The target is a nitrogen fixation protein from Nitrincola.

Target sequence: MKIAVTSQNRKTVTGHAGRCRKFWIYTLEESRVVDKSLLELSKDESFHDSDSNAPHPLDNMNILLTAEVGKGLSARLARKGIRVVVTQETDPDSAIKQLVQTTE

Starting binder sequence: NSESEAEVSERELEINKIIFKIKLLNAMREARKYGRGSRAEVMAMPGFRAYHRAFLAKNADAIRRLQ

Predicted complex (target, then binder):
């Protein structure tokens, strides 16, 4: 499972998901984080500036986690099977750690 | 596959659990602004109870298959 976190400043969970170009990519296996990497998009590859009908570097994400997202972008990504969810957590590692530390 | 759209897969259940957790954590953080915010308090709120019941109903078959 892959979770992308919008992080334009590389430090916190950020908003403006459509124009964001920097994402922390967390890979989860068996409820564990097995990888964390930074994905940097070119200017033309943001969701705002890319063709919604073309392949996108984030197409294999399961979840997009962000501080803020527009309804249009959320619906667009849902059609690709990407679930967009807003979080109030400010630290990306803490946000992901809380998700995987449940006994559920 | 239309059958997979009618039934929640194990992968889809895992995603749905994560999303439920995110929404629960958001609700707890919001409730703390008003002097509340325990998991138990949020789980008892009418709006969140309705969401929790819908989550269980949607994912019931997948939860049973994994037990």

All structures and binding outcomes described here are computed predictions, not measurements.

## Round 1

The first replacements are K21->E/I22->V/N26->Q, in the binder's first helix. K21 hydrogen-bonds to the backbone of target Q98 and rests against target L99, I22 sits among target L65, V85 and L99, and N26 hydrogen-bonds to the backbone of target V86 and Q88.

The combination is predicted to be strongly deleterious, so the starting binder remains the working design. The variant cannot be placed reliably on the target. Reversing a charge, shrinking a hydrophobic side chain and lengthening an amide could each disturb the fit.

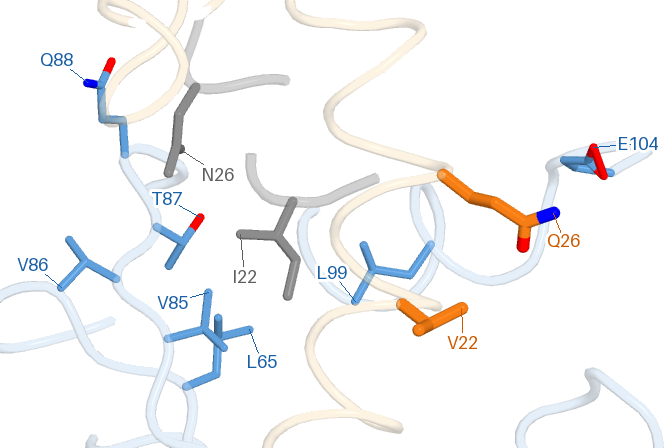
I22->V and N26->Q laid onto the earlier pose near target L65, V85, V86, Q88 and L99, with old side chains gray, new ones orange and target residues blue. The close-ups each come from a single predicted structure, whose polar contacts are dashed; only those that persist from model to model count as bonds in the text.

## Round 2

In N16->D/R29->N, both positions lie on helix 1. N16 hydrogen-bonds to target R83, while R29 lies against target Q88 and forms a salt bridge with target E89.

The pair is predicted to be beneficial and enters the working design. D16 makes a salt bridge with target R83, and N29 hydrogen-bonds to target Q88 but loses the link to E89. Aspartate adds a complementary charge without changing the shape of asparagine, which may explain the gain, though either replacement could contribute.

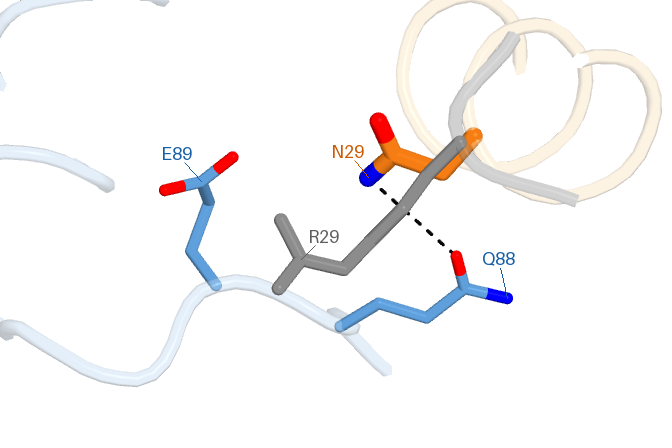
R29->N beside target Q88 and E89.

## Round 3

Next comes A6->E/N29->K. A6, early in helix 1, has no lasting contact with the target, and N29 hydrogen-bonds to target Q88.

A beneficial effect is predicted, and both replacements are carried forward. E6 also stays clear of the target, while K29 hydrogen-bonds to the backbone of target Q88 and restores the salt bridge with target E89. Lysine's ability to serve both partners is the likelier explanation, although it is not tested alone.

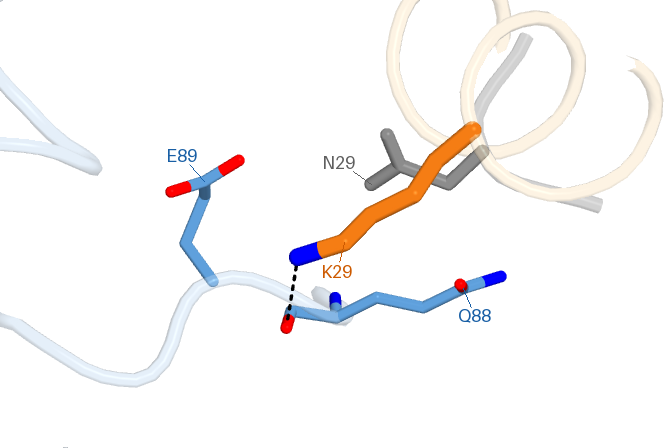
N29->K with target Q88 and E89.

## Round 4

I19->Q/I22->M/R39->A spans two helices. I19 covers target I63, R83 and V85, and I22 meets target L65, V85 and L99. On helix 2, R39 leans on target E104.

This set is predicted to be highly deleterious and is dropped. No dependable binding arrangement emerges. Glutamine brings a polar group to a largely nonpolar patch, methionine changes the shape at 22, and alanine removes a positive charge near target E104. Any of these might be responsible.

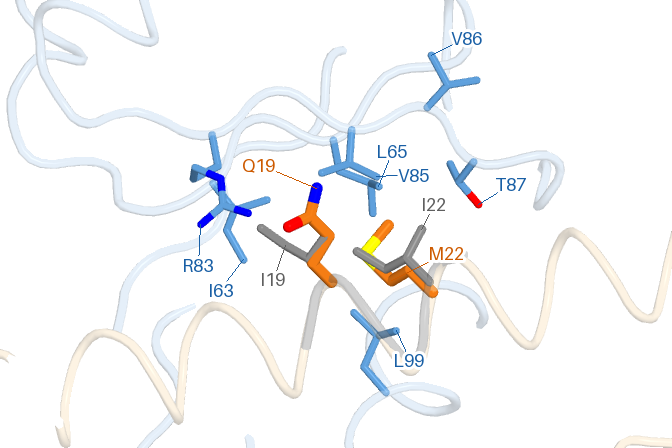
I22->M and I19->Q overlaid on the earlier pose, with target I63, L65, R83, V85 and L99.

## Round 5

I22->R/S38->H combines a helix position with a loop position. I22 is nestled against target L65, V85 and L99, whereas S38 makes no regular target contact.

The predicted effect is severely deleterious, leaving the working design unchanged and the variant's position uncertain. Arginine is the more obvious suspect, since burying a long, charged side chain among leucines and valine strips it of water without supplying a partner.

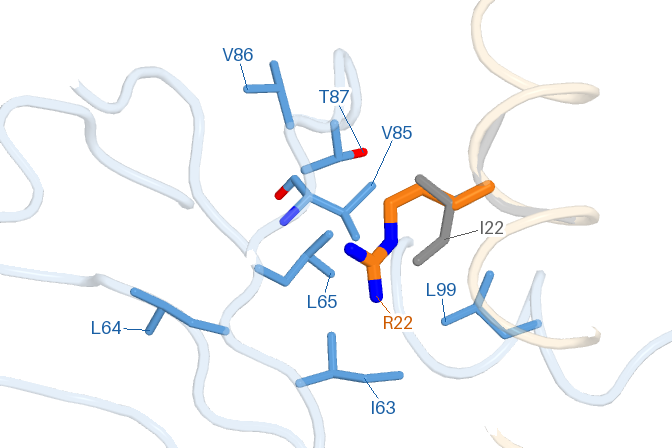
I22->R superimposed on the earlier pose among target L65, V85 and L99.

## Round 6

K21->E/K29->I exchanges two lysines. In the working design, K21 hydrogen-bonds to the backbone of target Q98 and Q101 and touches target L99. K29 engages the backbone of target Q88 and the charge of target E89.

Together they are predicted to be strongly deleterious and are discarded, with no credible complex to inspect. Lysine can donate hydrogen bonds to backbone carbonyls, which neither charged glutamate nor isoleucine can do through its side chain. Both polar attachments are probably lost.

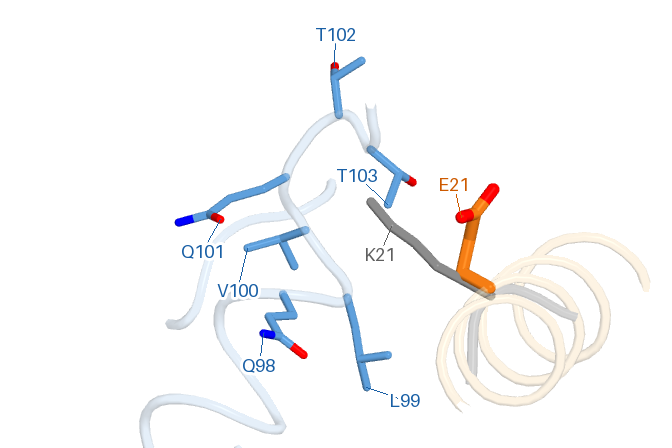
K21->E placed on the earlier pose near target Q98, L99 and Q101.

## Round 7

The replacements I18->N/I19->V alter neighbors in helix 1. I18 contacts target M1, I63 and L99, and I19 contacts target I63, R83 and V85.

The prediction is again strongly deleterious, and both isoleucines stay. The variant finds no well-defined site. Asparagine is polar and valine is a carbon shorter than isoleucine, so the pair probably covers this hydrophobic surface less well.

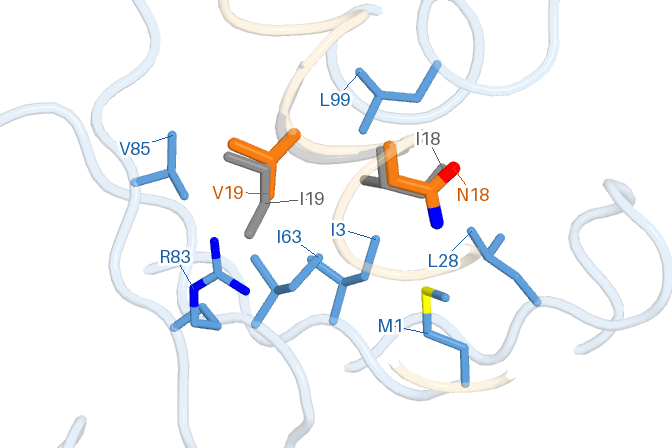
I18->N and I19->V laid onto the earlier pose, with target M1, I63, R83, V85 and L99.

## Round 8

With I15->D/K21->Q, the affected contacts are those of I15 with target N62 and I63, and of K21 with target L99 and the backbone of target Q98 and Q101.

The change is predicted to be very deleterious and is not kept. How the variant would bind is unresolved. Aspartate puts a charge beside nonpolar target I63, while glutamine can still donate hydrogen bonds but lacks lysine's charge and reach. Their effects cannot be separated.

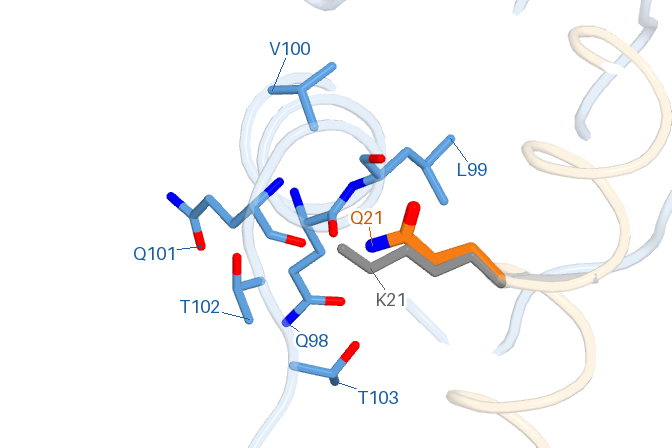
K21->Q overlaid on the earlier pose beside target Q98, L99 and Q101.

## Round 9

K29->E/S38->R reverses one charge and adds another. K29 bonds to the backbone of target Q88 and pairs with target E89, while loop residue S38 has no consistent partner on the target.

A strongly deleterious effect is predicted, so the working design stands. E29 merely rests against target Q88, and R38 finds no stable contact. The binder shifts, bringing its I15 against target R83 and separating its I22 from target L65. Repulsion between E29 and target E89 is a plausible cause.

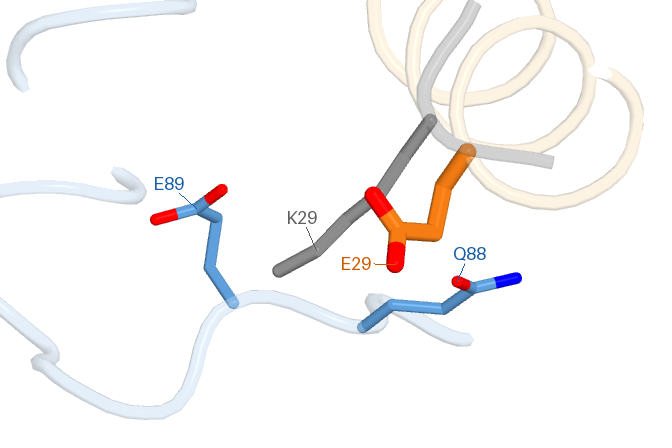
K29->E next to target Q88 and E89.

## Round 10

L25->F/K29->R enlarges two side chains a helical turn apart. L25 lies against target Q98, and K29 links to target E89 and the backbone of target Q88.

This pair is predicted to be neutral and is not adopted. F25 reaches target L99 as well as Q98. R29 keeps the salt bridge and touches target Q88, but loses the backbone bond. Binder K21 trades its bond to the backbone of target Q98 for one to L99, and binder N26 settles against target Q88. Gains and losses may simply cancel.

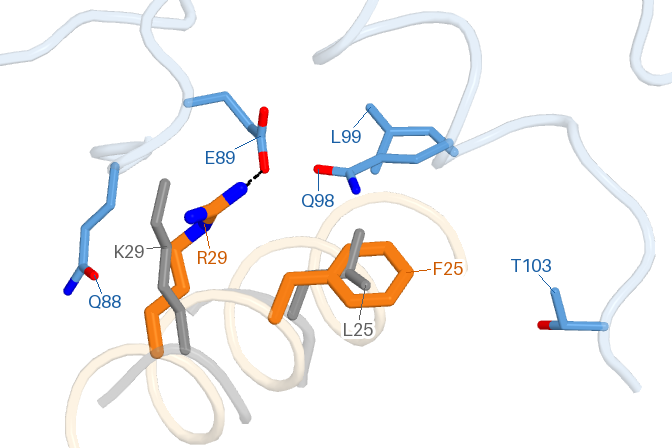
K29->R and L25->F with target Q88, E89, Q98 and L99.

## Round 11

In I15->T/K58->F, I15 starts out against target N62 and I63. K58, on helix 3, sits near target R83, another positive charge.

The replacements are predicted to be highly deleterious and are set aside. T15 keeps both neighbors and adds a hydrogen bond to target N62, and F58 lies against target R83, but the binder adopts a different orientation. These local contacts look reasonable and do not explain the loss.

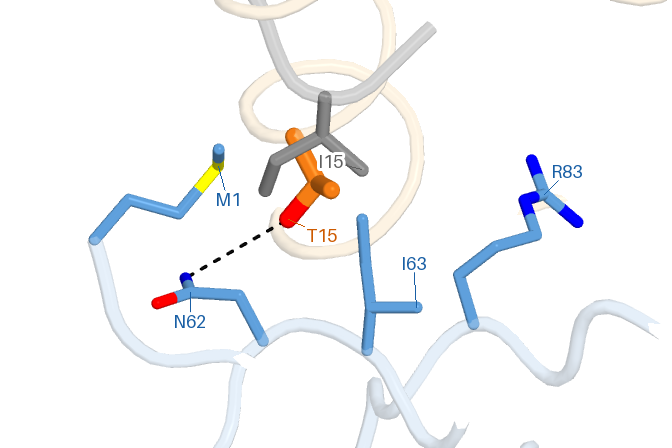
I15->T near target M1, N62, I63 and R83.

## Round 12

E14->I/I19->A/K21->P falls entirely within helix 1. E14 only grazes target M1, and I19 covers target I63, R83 and V85. K21 meets target L99 and the backbone of target Q98 and Q101.

The outcome is predicted to be severely deleterious, and none is retained. No trustworthy placement results. Alanine removes most of a hydrophobic side chain, and proline both forfeits lysine's hydrogen bonds and tends to kink a helix, so there is more than one likely cause.

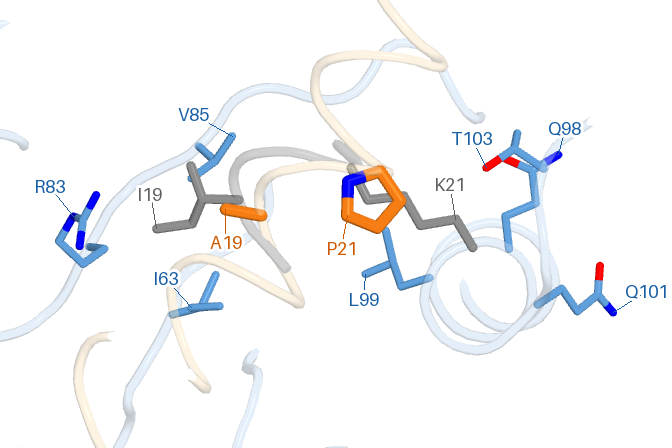
K21->P and I19->A superimposed on the earlier pose, with target I63, R83, V85, Q98, L99 and Q101.

## Round 13

K29->R/S38->T makes two conservative exchanges. K29 holds target E89 and the backbone of target Q88, while S38 has no settled target contact.

The pair is predicted to be deleterious, so lysine and serine remain. As in round 10, R29 keeps the salt bridge and lies against target Q88 without the backbone bond. T38 gains no contact. The missing bond may matter, but so may threonine's effect on the loop.

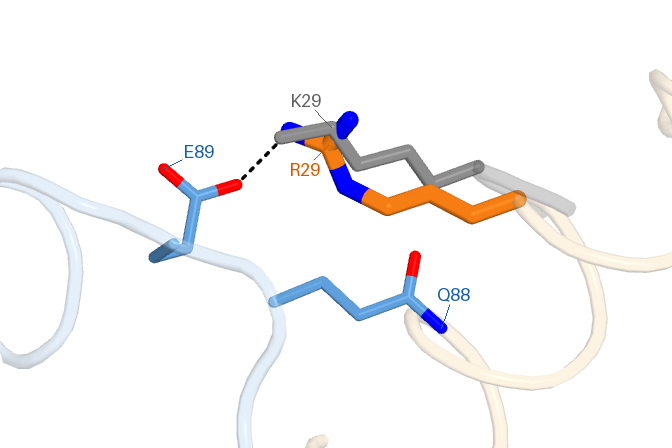
K29->R alongside target Q88 and E89.

## Round 14

I22->T/S38->T introduces two threonines. I22 fits against target L65, V85 and L99, and S38 stays largely away from the target.

The predicted effect is deleterious, and the working design is unchanged. T22 touches target V85 and T87 but leaves L65 and L99, while T38 remains unengaged. Binder I18 gains target I3, and binder I19 loses target V85. A smaller, more polar residue probably fills the site at 22 less well, though T38, shared with round 13, could also be responsible.

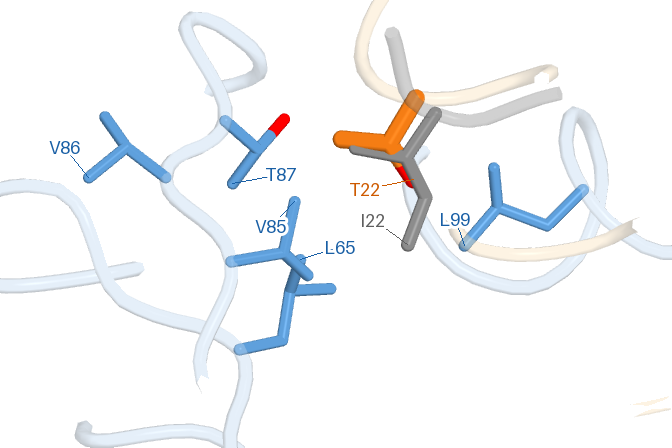
I22->T among target L65, V85, T87 and L99.

## Round 15

K29->E/K58->Y replaces the lysine that pairs with target E89 and the backbone of target Q88, along with the lysine near target R83.

This variant is predicted to be strongly deleterious and is not carried forward. It has no reliable orientation on the target. As in round 9, a glutamate at 29 would face an acid, and as in round 11, removing the like charge at 58 fails to rescue the accompanying change, or may itself do harm.

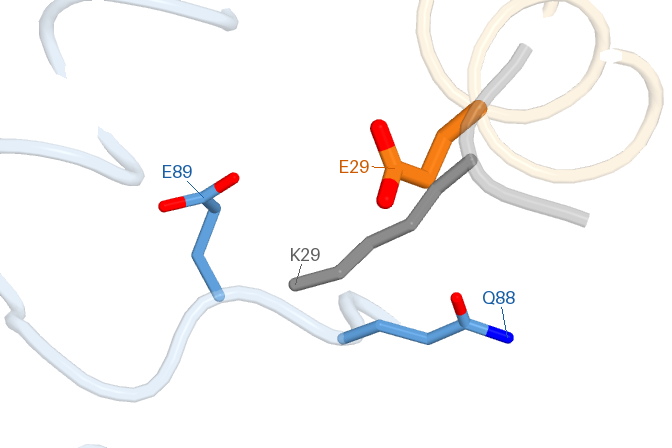
K29->E with target Q88 and E89.

## Round 16

L25->E/S38->V changes the leucine resting on target Q98 and the loop serine, which lacks a regular partner.

The prediction is strongly deleterious, so neither is kept, and the binding geometry is left uncertain. Position 25 holds phenylalanine in a neutral round, suggesting that it prefers a nonpolar side chain to an acid. Valine may also strain the loop.

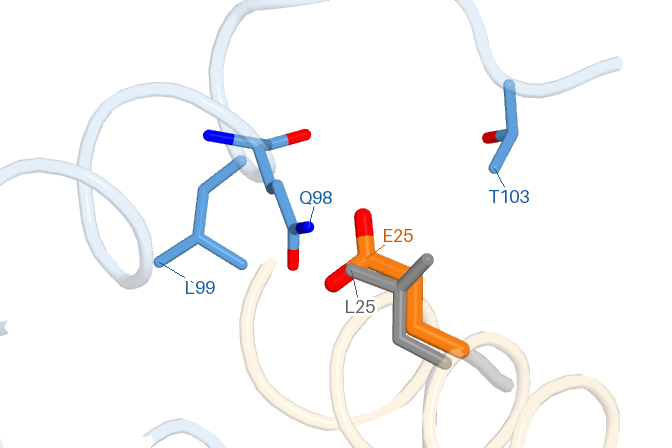
L25->E laid onto the earlier pose near target Q98, L99 and T103.

## Round 17

E5->A/E14->D/R39->K involves helices 1 and 2. E5 makes no persistent target contact, E14 brushes target M1, and R39 lies against target E104.

The set is predicted to be beneficial, and all three join the working design. A5 and D14 interact as little as their predecessors, while K39 stays against target E104 and now forms a salt bridge with it. That pairing is the likeliest source of the gain, though it is not isolated.

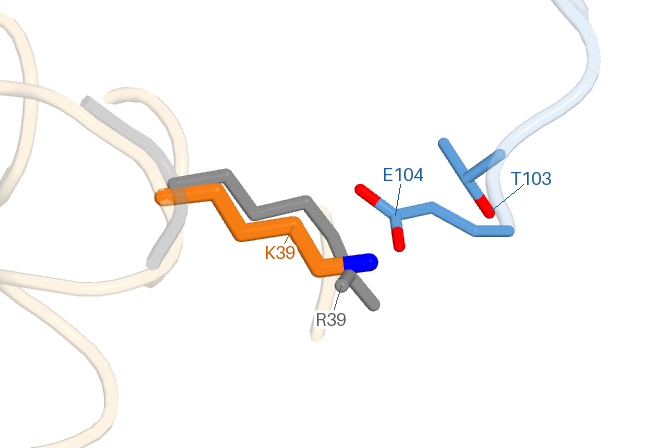
R39->K beside target T103 and E104.

## Round 18

D16->Y/I18->M returns to helix 1. D16 forms a salt bridge with target R83, and I18 contacts target M1, I63 and L99.

The pair is predicted to be highly deleterious and is discarded. No convincing complex is obtained. Tyrosine removes the complementary charge and adds bulk, while flexible methionine may fit less snugly than branched isoleucine.

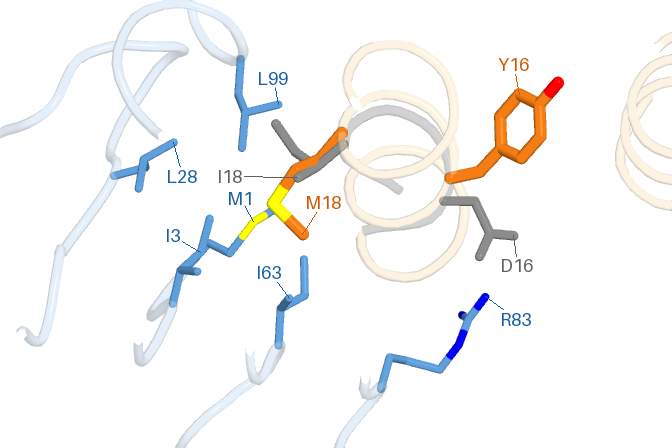
I18->M and D16->Y overlaid on the earlier pose, with target M1, I63, R83 and L99.

## The resulting design

The best design is the one from round 17, carrying E5->A/A6->E/E14->D/N16->D/R29->K/R39->K relative to the start. It is predicted to bind far better than the starting binder, with a confidently modelled interface.

Final sequence: NSESAEEVSERELDIDKIIFKIKLLNAMKEARKYGRGSKAEVMAMPGFRAYHRAFLAKNADAIRRLQ

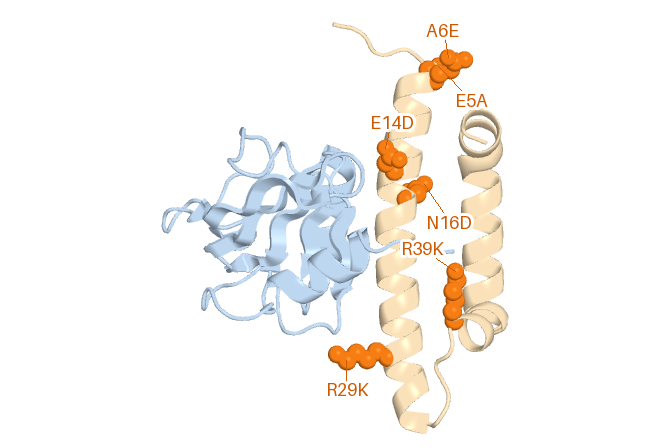
The whole final complex, with the target pale blue, the binder pale orange and side chains that differ from the start shown as orange spheres.

## What this target wants

The predictions favor a hydrophobic stripe along helix 1, with binder I15, I18, I19 and I22 covering target M1, I63, L65, V85 and L99. Beside it, position 25 appears to suit leucine or phenylalanine against target Q98.

Around this stripe, they favor hydrogen-bond donors and complementary charges. Binder K21 reaches the backbone of target Q98 and Q101, and binder N26 that of target V86 and Q88. Binder D16 pairs with target R83, binder K29 with target E89 and the Q88 backbone, and binder K39 with target E104.

The predictions argue against polar, smaller or differently shaped residues in the stripe, acids at binder positions 21, 25 and 29, and proline within helix 1. No variant that changes binder S38 or K58 improves on the working design. Because every round combines replacements, these preferences are inferences from the overall pattern.